Q: What surface does this 91-residue minibinder cover on its target, the phage gp6-like head-tail connector protein from Pseudorhodobacter turbinis?

Target sequence: MDMTQTTNLIQSAFSTPVSVSDLKMQLQLFGDSSYDLELATLLLTATDYVSKHIGKQISSSKFELNIPSFNINTFDTKNVDIISVKYYDEDNTLQTLDKAQYLVDSTSVHARILFSMPPIISKDFQNPICIQYYSEMKVVPQVIRHAILMVAAELFEVRTESTDAKARKAAITVDRLLASERRVEL

Starting binder: GLKMTGKELKKYIKETAKRQGKANAILLLAYLYKAIYGDDEPVEEAKKKEDEIEKMSDEEFQKYLKESFRKLFPEYATDDDDEFFNFPIGN

Backbone model:
Amino acid sequence: MDMTQTTNLIQSAFSTPVSVSDLKMQLQLFGDSSYDLELATLLLTATDYVSKHIGKQISSSKFELNIPSFNINTFDTKNVDIISVKYYDEDNTLQTLDKAQYLVDSTSVHARILFSMPPIISKDFQNPICIQYYSEMKVVPQVIRHAILMVAAELFEVRTESTDAKARKAAITVDRLLASERRVEL
Amino acid sequence: GLKMTGKELKKYIKETAKRQGKANAILLLAYLYKAIYGDDEPVEEAKKKEDEIEKMSDEEFQKYLKESFRKLFPEYATDDDDEFFNFPIGN
């Protein structure tokens, strides 16, 4: 059963799939660099908000997959950049698998890690194998990009106008726009 | 105004180091640079060095953070940067 493996978010990243240039185009601030730092921070905030709203990590984030066997080799996402593969050996000593001993196959909707010579692992741990990796939406749907820009623009305008109506309006629009991108929970 | 000052940026990076760790502070700096200038080389370098950065002593990190900040955002460098970046992380 899949209940023996775990995937944990270790670190939320600060990245955004949109640029300050994109946001300035939305705000009609062409050629004006005086707000660049503020706009960059608003984009980070907006990206985090949208990620939480849809239940998916948009930004490059660090994850940890803990598995019982090298036979379990499939990730729950397509985009995987392996940081390390660690395991407890027969002596319960933590070892790092050489990068030459594995590669990632991203040809299907779920990435797979392929091991050339899997080592012998501990019998004393439920999940003796720990794979750390980065994952992001490599191709970010335009609706998600638009939502990020809309949230960032509203945050910028709200700070200048301080209106509750604009903040509420942005939240309603984002919710309707992102309905199709939301992770399904059963 | 609404403009974030260089002092506010330095404070944000400092608080990120204290709350989220040394590597995260460098990544935040690099991602802000990427968002503004479109250059992802600092982000890729920081990801490669993540373990090295996290293992730095506070003194090593303070120097590395100051050098990274002044390299990426020289327009916000000030004479008091040595004092500002001399703060304990507490690991």

A: It covers a largely nonpolar helix face (target Leu37, Ala40, Thr41 and Leu44), a loop bearing Phe14, and a neighboring patch around Lys62 and Tyr134. All structures and outcomes here are computed, with nothing measured in a laboratory.

Q: Does p.Ile36Met leave the binder's affinity intact?

A: No, predicted affinity drops sharply. Ile36, in the binder's second helix, rests against target Asp36, Leu37 and Ala40. With methionine, no reliable bound arrangement emerges. A compact, branched side chain may fit here better than a longer, flexible one.

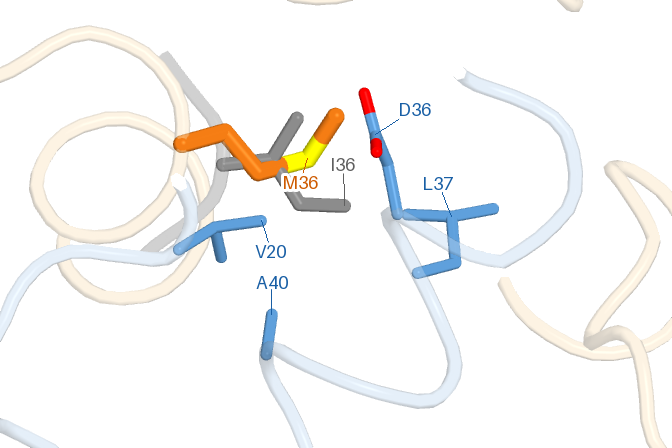
The site of p.Ile36Met, with the old side chain gray, the new one orange, and target Val20, Asp36, Leu37 and Ala40 blue. The close-ups each come from a single predicted structure, whose polar contacts are dashed; the text goes by what most predictions agree on, which may be fewer bonds.

Q: Would p.Lys3Phe together with p.Leu32Arg make the binder better?

A: Probably not; it looks far worse. Binder Lys3, in the opening loop, lies against target Ser34 and Tyr35, while Leu32 in the second helix covers target Ala40, Thr41 and Leu44. The variant cannot be placed with confidence. Burying arginine's charge on that face could be costly, but either replacement may be responsible.

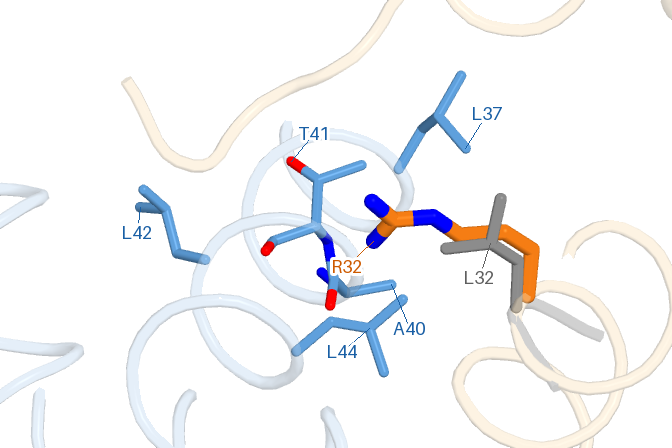
The p.Leu32Arg variant laid onto the earlier design's pose, with target Leu37, Ala40, Thr41, Leu42 and Leu44.

Q: Imagine a version that differs from the running best only by p.Lys3Asn and p.Lys47Tyr. How would its affinity compare?

A: It is predicted to be lower. Asn3 keeps target Tyr35 but loses Ser34. In the binder's third helix, Tyr47 still meets target Tyr134 but lacks lysine's hydrogen bond to Ser60. Binder Tyr31 gains contacts, yet Leu32 leaves target Thr41 and Leu44, and binder Ala35 loses its backbone hydrogen bond with target Val20. The interface seems to shift, and the two replacements cannot be judged separately.

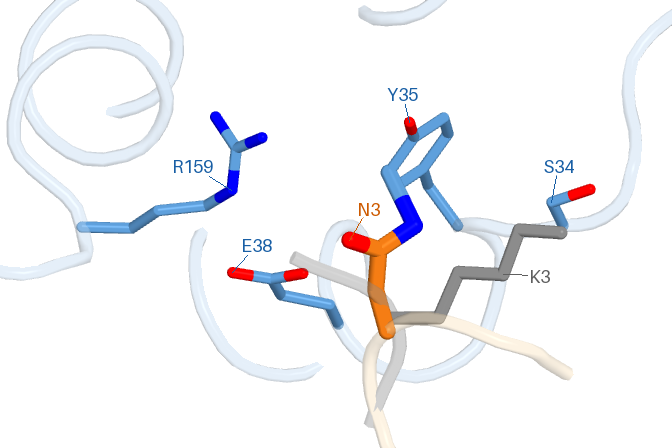
The site of p.Lys3Asn, with target Ser34, Tyr35, Glu38 and Arg159.

Q: Does affinity survive p.Tyr12Leu combined with p.Leu32Trp?

A: No, it falls steeply in the prediction. Tyr12 in the binder's first helix and Leu32 both touch target Thr41, and the variant has no dependable binding position. Tryptophan may crowd the target helix, or the smaller Leu12 may leave a gap.

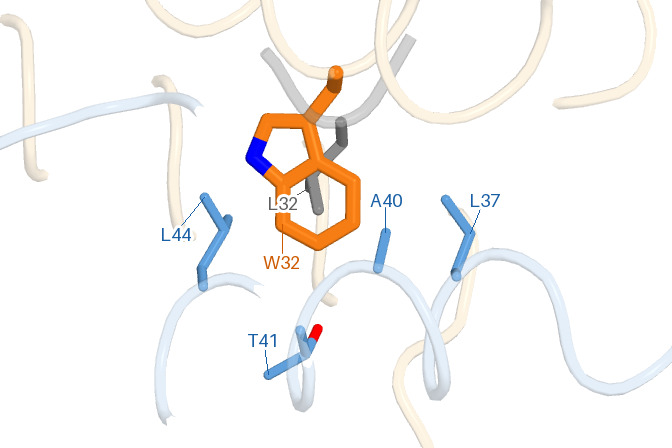
The site of p.Leu32Trp, with target Leu37, Ala40, Thr41 and Leu44.

Q: Would p.Leu2Lys with p.Leu32Ile improve the binder?

A: Probably, yes, and this pair becomes the running best. Binder Leu2, in the opening loop, lies against target Arg159 and Thr160; Lys2 instead makes a hydrogen bond involving backbone with target Glu38. Ile32 stays hydrophobic but only grazes target Leu37, Ala40 and Leu44. The gain could come from the repositioned loop, the reshaped side chain at 32, or both.

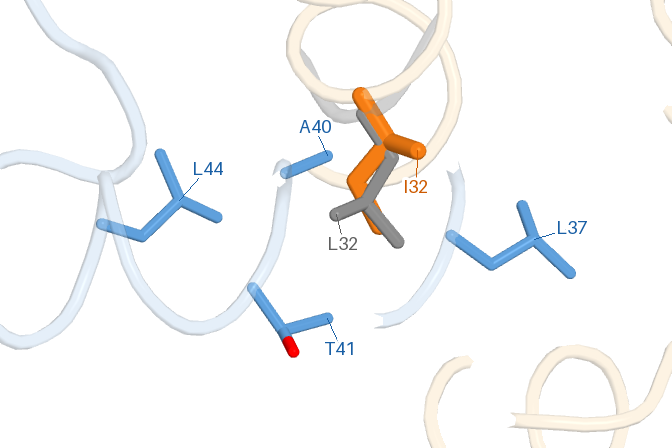
The site of p.Leu32Ile, with target Leu37, Ala40, Thr41 and Leu44.

Q: Suppose the running best takes p.Met4Leu and p.Tyr76Leu. How would its affinity compare?

A: Lower affinity is expected. Both binder positions are in loops. Leu4 touches target Leu37, Glu38 and Thr41 just as methionine does, and Leu76 keeps tyrosine's contact with Leu37. With the partners unchanged, the contacts do not explain the loss.

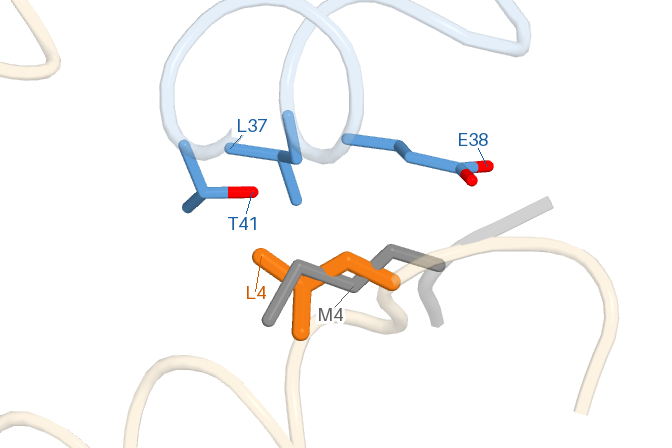
The site of p.Met4Leu, with target Leu37, Glu38 and Thr41.

Q: Does p.Phe73Trp leave affinity intact?

A: Yes, predicted affinity is about the same. Binder Phe73, in a loop, only brushes target Leu37, while tryptophan's larger ring settles against it. Several binder residues already cover that leucine, so more coverage may add little. Phenylalanine stays.

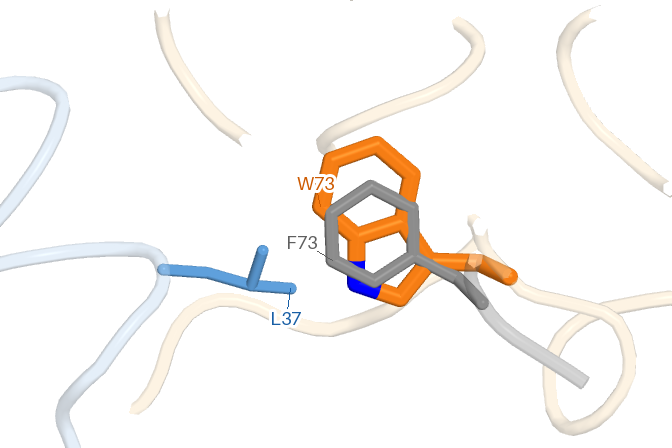
The site of p.Phe73Trp, with target Leu37.

Q: Would p.Gln20Lys make the binder better?

A: Probably not; it looks unchanged. Gln20, in the binder's first helix, leans on target Phe14, whereas lysine makes only glancing contact with Ser12 and Phe14. This position seems to accept either long polar side chain, and glutamine stays.

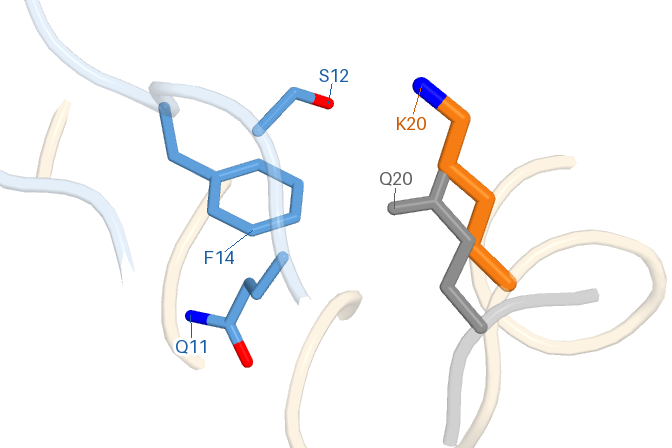
The site of p.Gln20Lys, with target Gln11, Ser12 and Phe14.

Q: Imagine the running best with only p.Ile32Met. How would its affinity compare?

A: It is predicted to be comparable. Methionine replaces isoleucine's light touches with firmer packing against target Leu37 and Thr41. This suggests some freedom among medium-sized hydrophobic side chains at binder position 32. Isoleucine is retained.

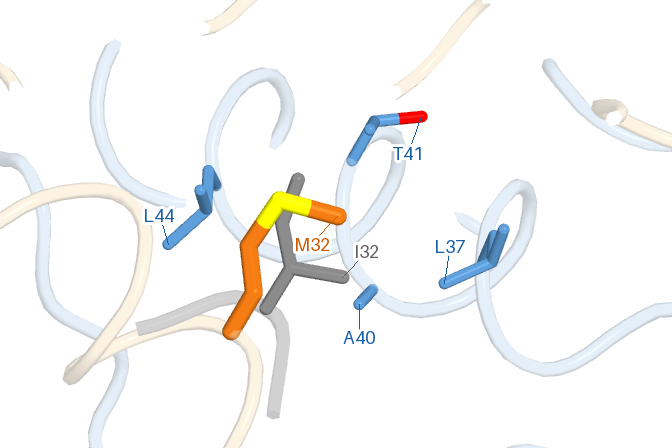
The site of p.Ile32Met, with target Leu37, Ala40, Thr41 and Leu44.

Q: Is affinity preserved with p.Lys47Asn?

A: No, predicted affinity drops. Binder Lys47 hydrogen-bonds to target Ser60 and lies along Tyr134, while asparagine holds no lasting contact. Binder Tyr31 picks up target Thr16, Leu44 and the backbone of Ala40, but Ile36 loses Ala40. Tyrosine at 47 also appears in a poorer design, so lysine's flexible reach and positive charge may both matter.

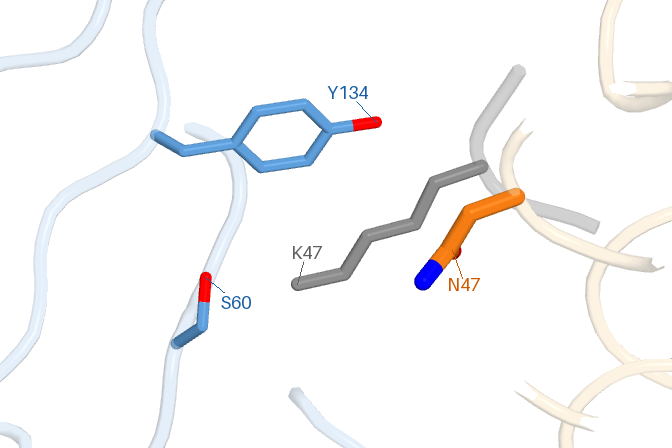
The site of p.Lys47Asn, with target Ser60 and Tyr134.

Q: Would p.Tyr31Leu improve the binder?

A: Probably not; it looks much worse. Tyr31, in the binder's second helix, sits against target Phe14 and Ser15. Leucine keeps both and adds Leu44, although binder Asn24 loses Phe14. These modest changes hardly explain so large a fall; tyrosine's flat ring or hydroxyl may provide a fit that leucine cannot.

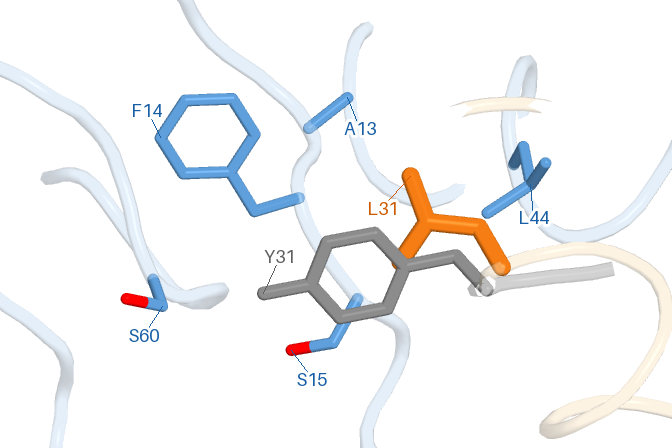
The site of p.Tyr31Leu, with target Ala13, Phe14, Ser15, Leu44 and Ser60.

Q: Picture a version differing only by p.Ala35Tyr. How would its affinity compare?

A: It is predicted to be far lower. Ala35, in the binder's second helix, shares a backbone hydrogen bond with target Val20. Tyrosine keeps it, adds hydrogen bonds to the backbone of target Phe14, Ser15 and Thr16, and presses against Ser15, Thr16 and Leu44. The added contacts do not account for the loss. Where two backbones approach so closely, a bulky ring may strain the fit.

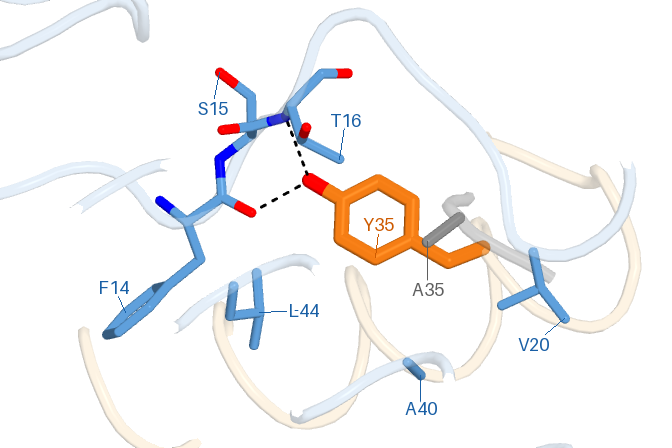
The site of p.Ala35Tyr, with target Phe14, Ser15, Thr16, Val20, Ala40 and Leu44.

Q: Does p.Lys11Glu leave affinity intact?

A: Yes, according to the prediction. Neither side chain at this position in the binder's first helix keeps contact with the target, which probably explains why reversing the charge matters so little. Lysine stays.

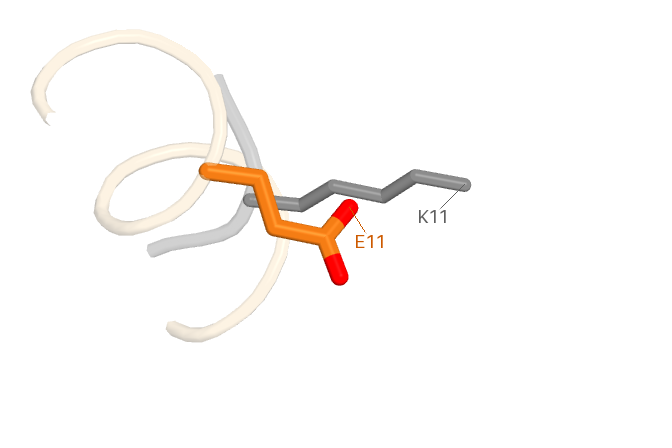
The site of p.Lys11Glu, with no target residue close enough to draw.

Q: Would p.Glu50Asp make the binder better?

A: Probably, yes, and it joins the running best. Glu50, in the binder's third helix, forms a salt bridge with target Lys62 and a hydrogen bond to Tyr134. Aspartate keeps both and also nestles against Ile83 and Tyr134. Binder Gln20 gains a hydrogen bond involving backbone with target Gln11, binder Leu27 reaches target Tyr134, and binder Tyr31 reaches target Ser60, though Lys47 loses its bond to that serine. The same charge on a shorter side chain may let the surfaces sit closer.

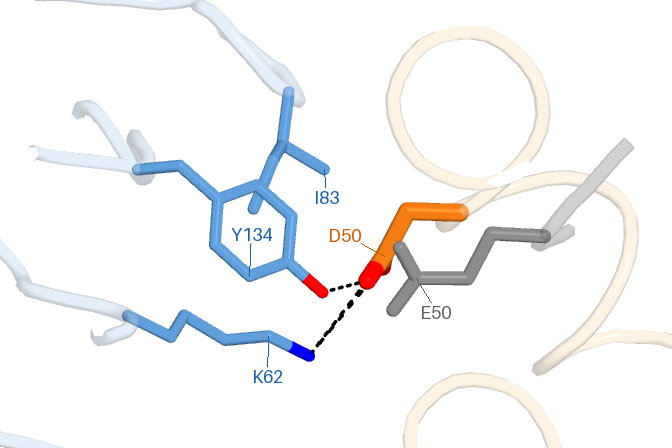
The site of p.Glu50Asp, with target Lys62, Ile83 and Tyr134.

Q: Imagine adding only p.Lys48Glu to the running best. How would affinity compare?

A: It is expected to be roughly unchanged. Lys48, in the binder's third helix, has no persistent partner. Glutamate just skims target Lys99, and binder Asp51 gains contact with target Ser84. The opposite charges may meet too loosely to help, and the replacement is not kept.

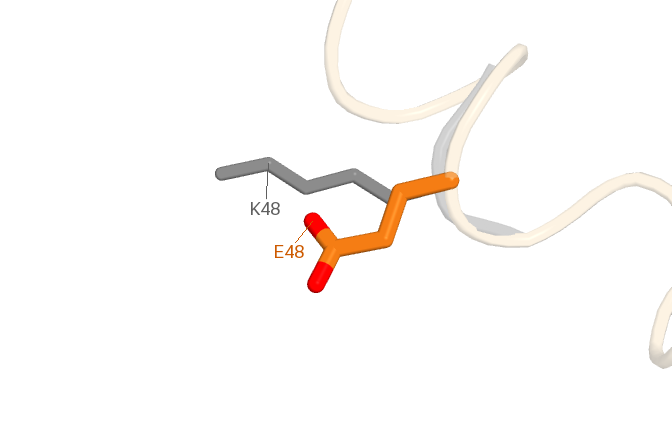
The site of p.Lys48Glu, with no target residue close enough to draw.

Q: Does affinity hold with p.Thr78Ser?

A: Yes, predicted affinity holds. This binder loop position makes no regular contact as either residue, so removing a methyl group presumably changes little. Threonine stays.

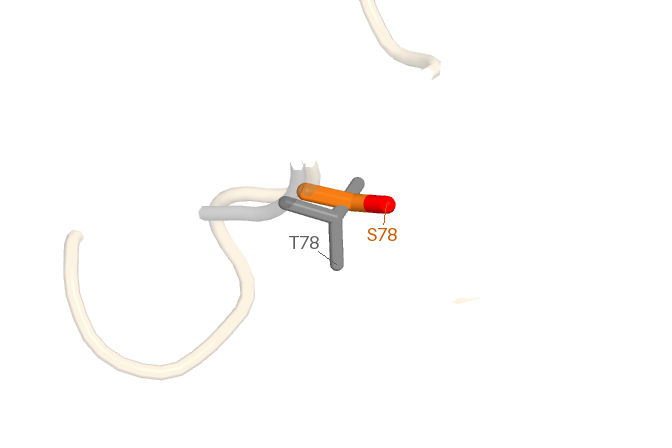
The site of p.Thr78Ser, with no target residue close enough to draw.

Q: Would p.Lys48Glu together with p.Lys55Asn improve the binder?

A: Probably not; it looks about the same. Neither lysine, both in the binder's third helix, engages the target steadily. Glu48 grazes target Lys99 and Asn55 grazes target Lys86, while binder Tyr31 loses target Ser60. Removing positive charge near these target lysines brings no evident benefit, and neither replacement is kept.

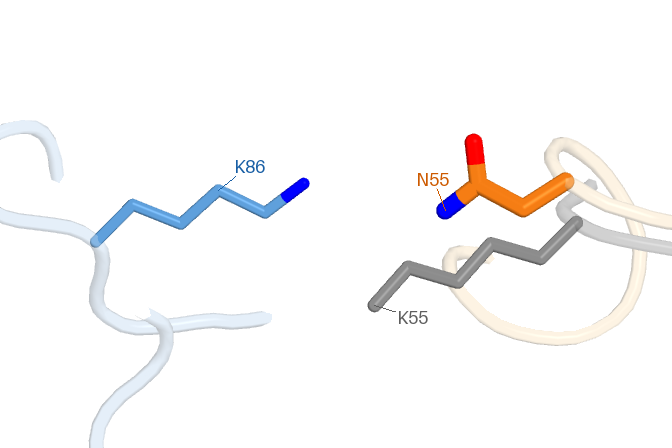
The site of p.Lys55Asn, paired here with p.Lys48Glu, with target Lys86.

Q: Suppose p.Lys55Asn comes with p.Thr78Ser. How would affinity compare with the running best?

A: The prediction is again comparable. Neither binder position has a stable target contact before or after, and binder Tyr31 again loses target Ser60. Both sites appear peripheral, and the running best stands.

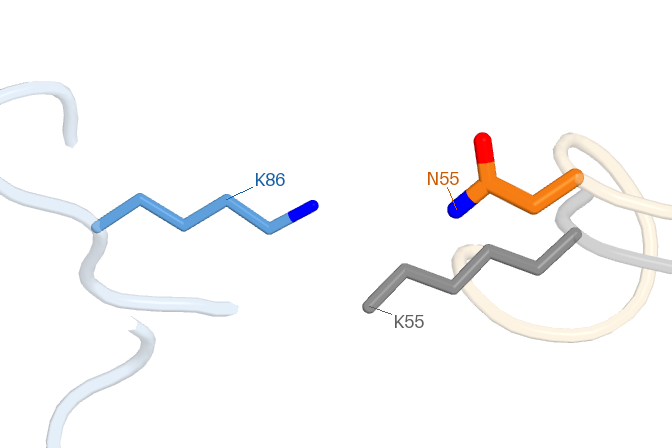
The site of p.Lys55Asn, paired here with p.Thr78Ser, with target Lys86.

Q: Which design is best overall?

A: The one carrying p.Leu2Lys, p.Leu32Ile and p.Glu50Asp. It is predicted to be far better than the start, with a confidently modelled interface.

Final binder: GKKMTGKELKKYIKETAKRQGKANAILLLAYIYKAIYGDDEPVEEAKKKDDEIEKMSDEEFQKYLKESFRKLFPEYATDDDDEFFNFPIGN

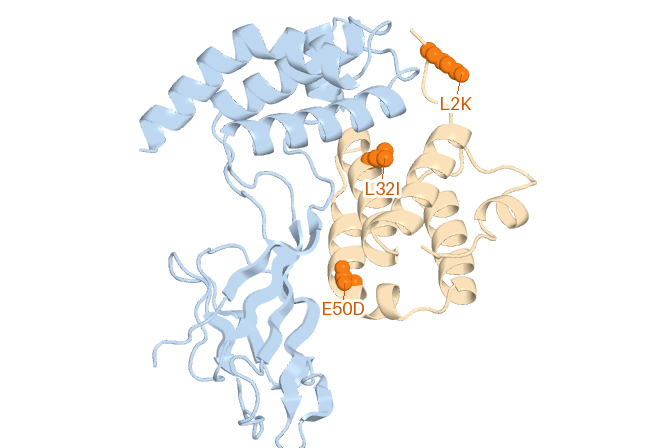
The whole final complex, with the target pale blue, the binder pale orange, and side chains that differ from the start as orange spheres.

Q: What does this target want from a binder?

A: The predictions favor close-fitting, mostly hydrophobic coverage of the target helix around Leu37. On the binder, that means isoleucine at 36 and isoleucine or methionine at 32, supported by Met4, Leu9, Tyr12 and Tyr76. They also favor Tyr31 against the target's Phe14 loop, and a small Ala35 where the backbone bonds to target Val20. Binder Lys2 comes with an improvement, but its own contribution is unresolved.

Around target Tyr134, they favor complementary charges of suitable length: a short binder Asp50 facing target Lys62, and a long binder Lys47, which in the final model forms salt bridges with target Asp81 and Glu136.

They disfavor methionine at binder position 36, leucine at 31, tyrosine at 35 and asparagine at 47. Arginine and tryptophan at 32 are suspect, though each appears only alongside another replacement. The changes tried at 11, 20, 48, 55, 73 and 78 make little difference, and extra contacts alone do not reliably raise predicted affinity.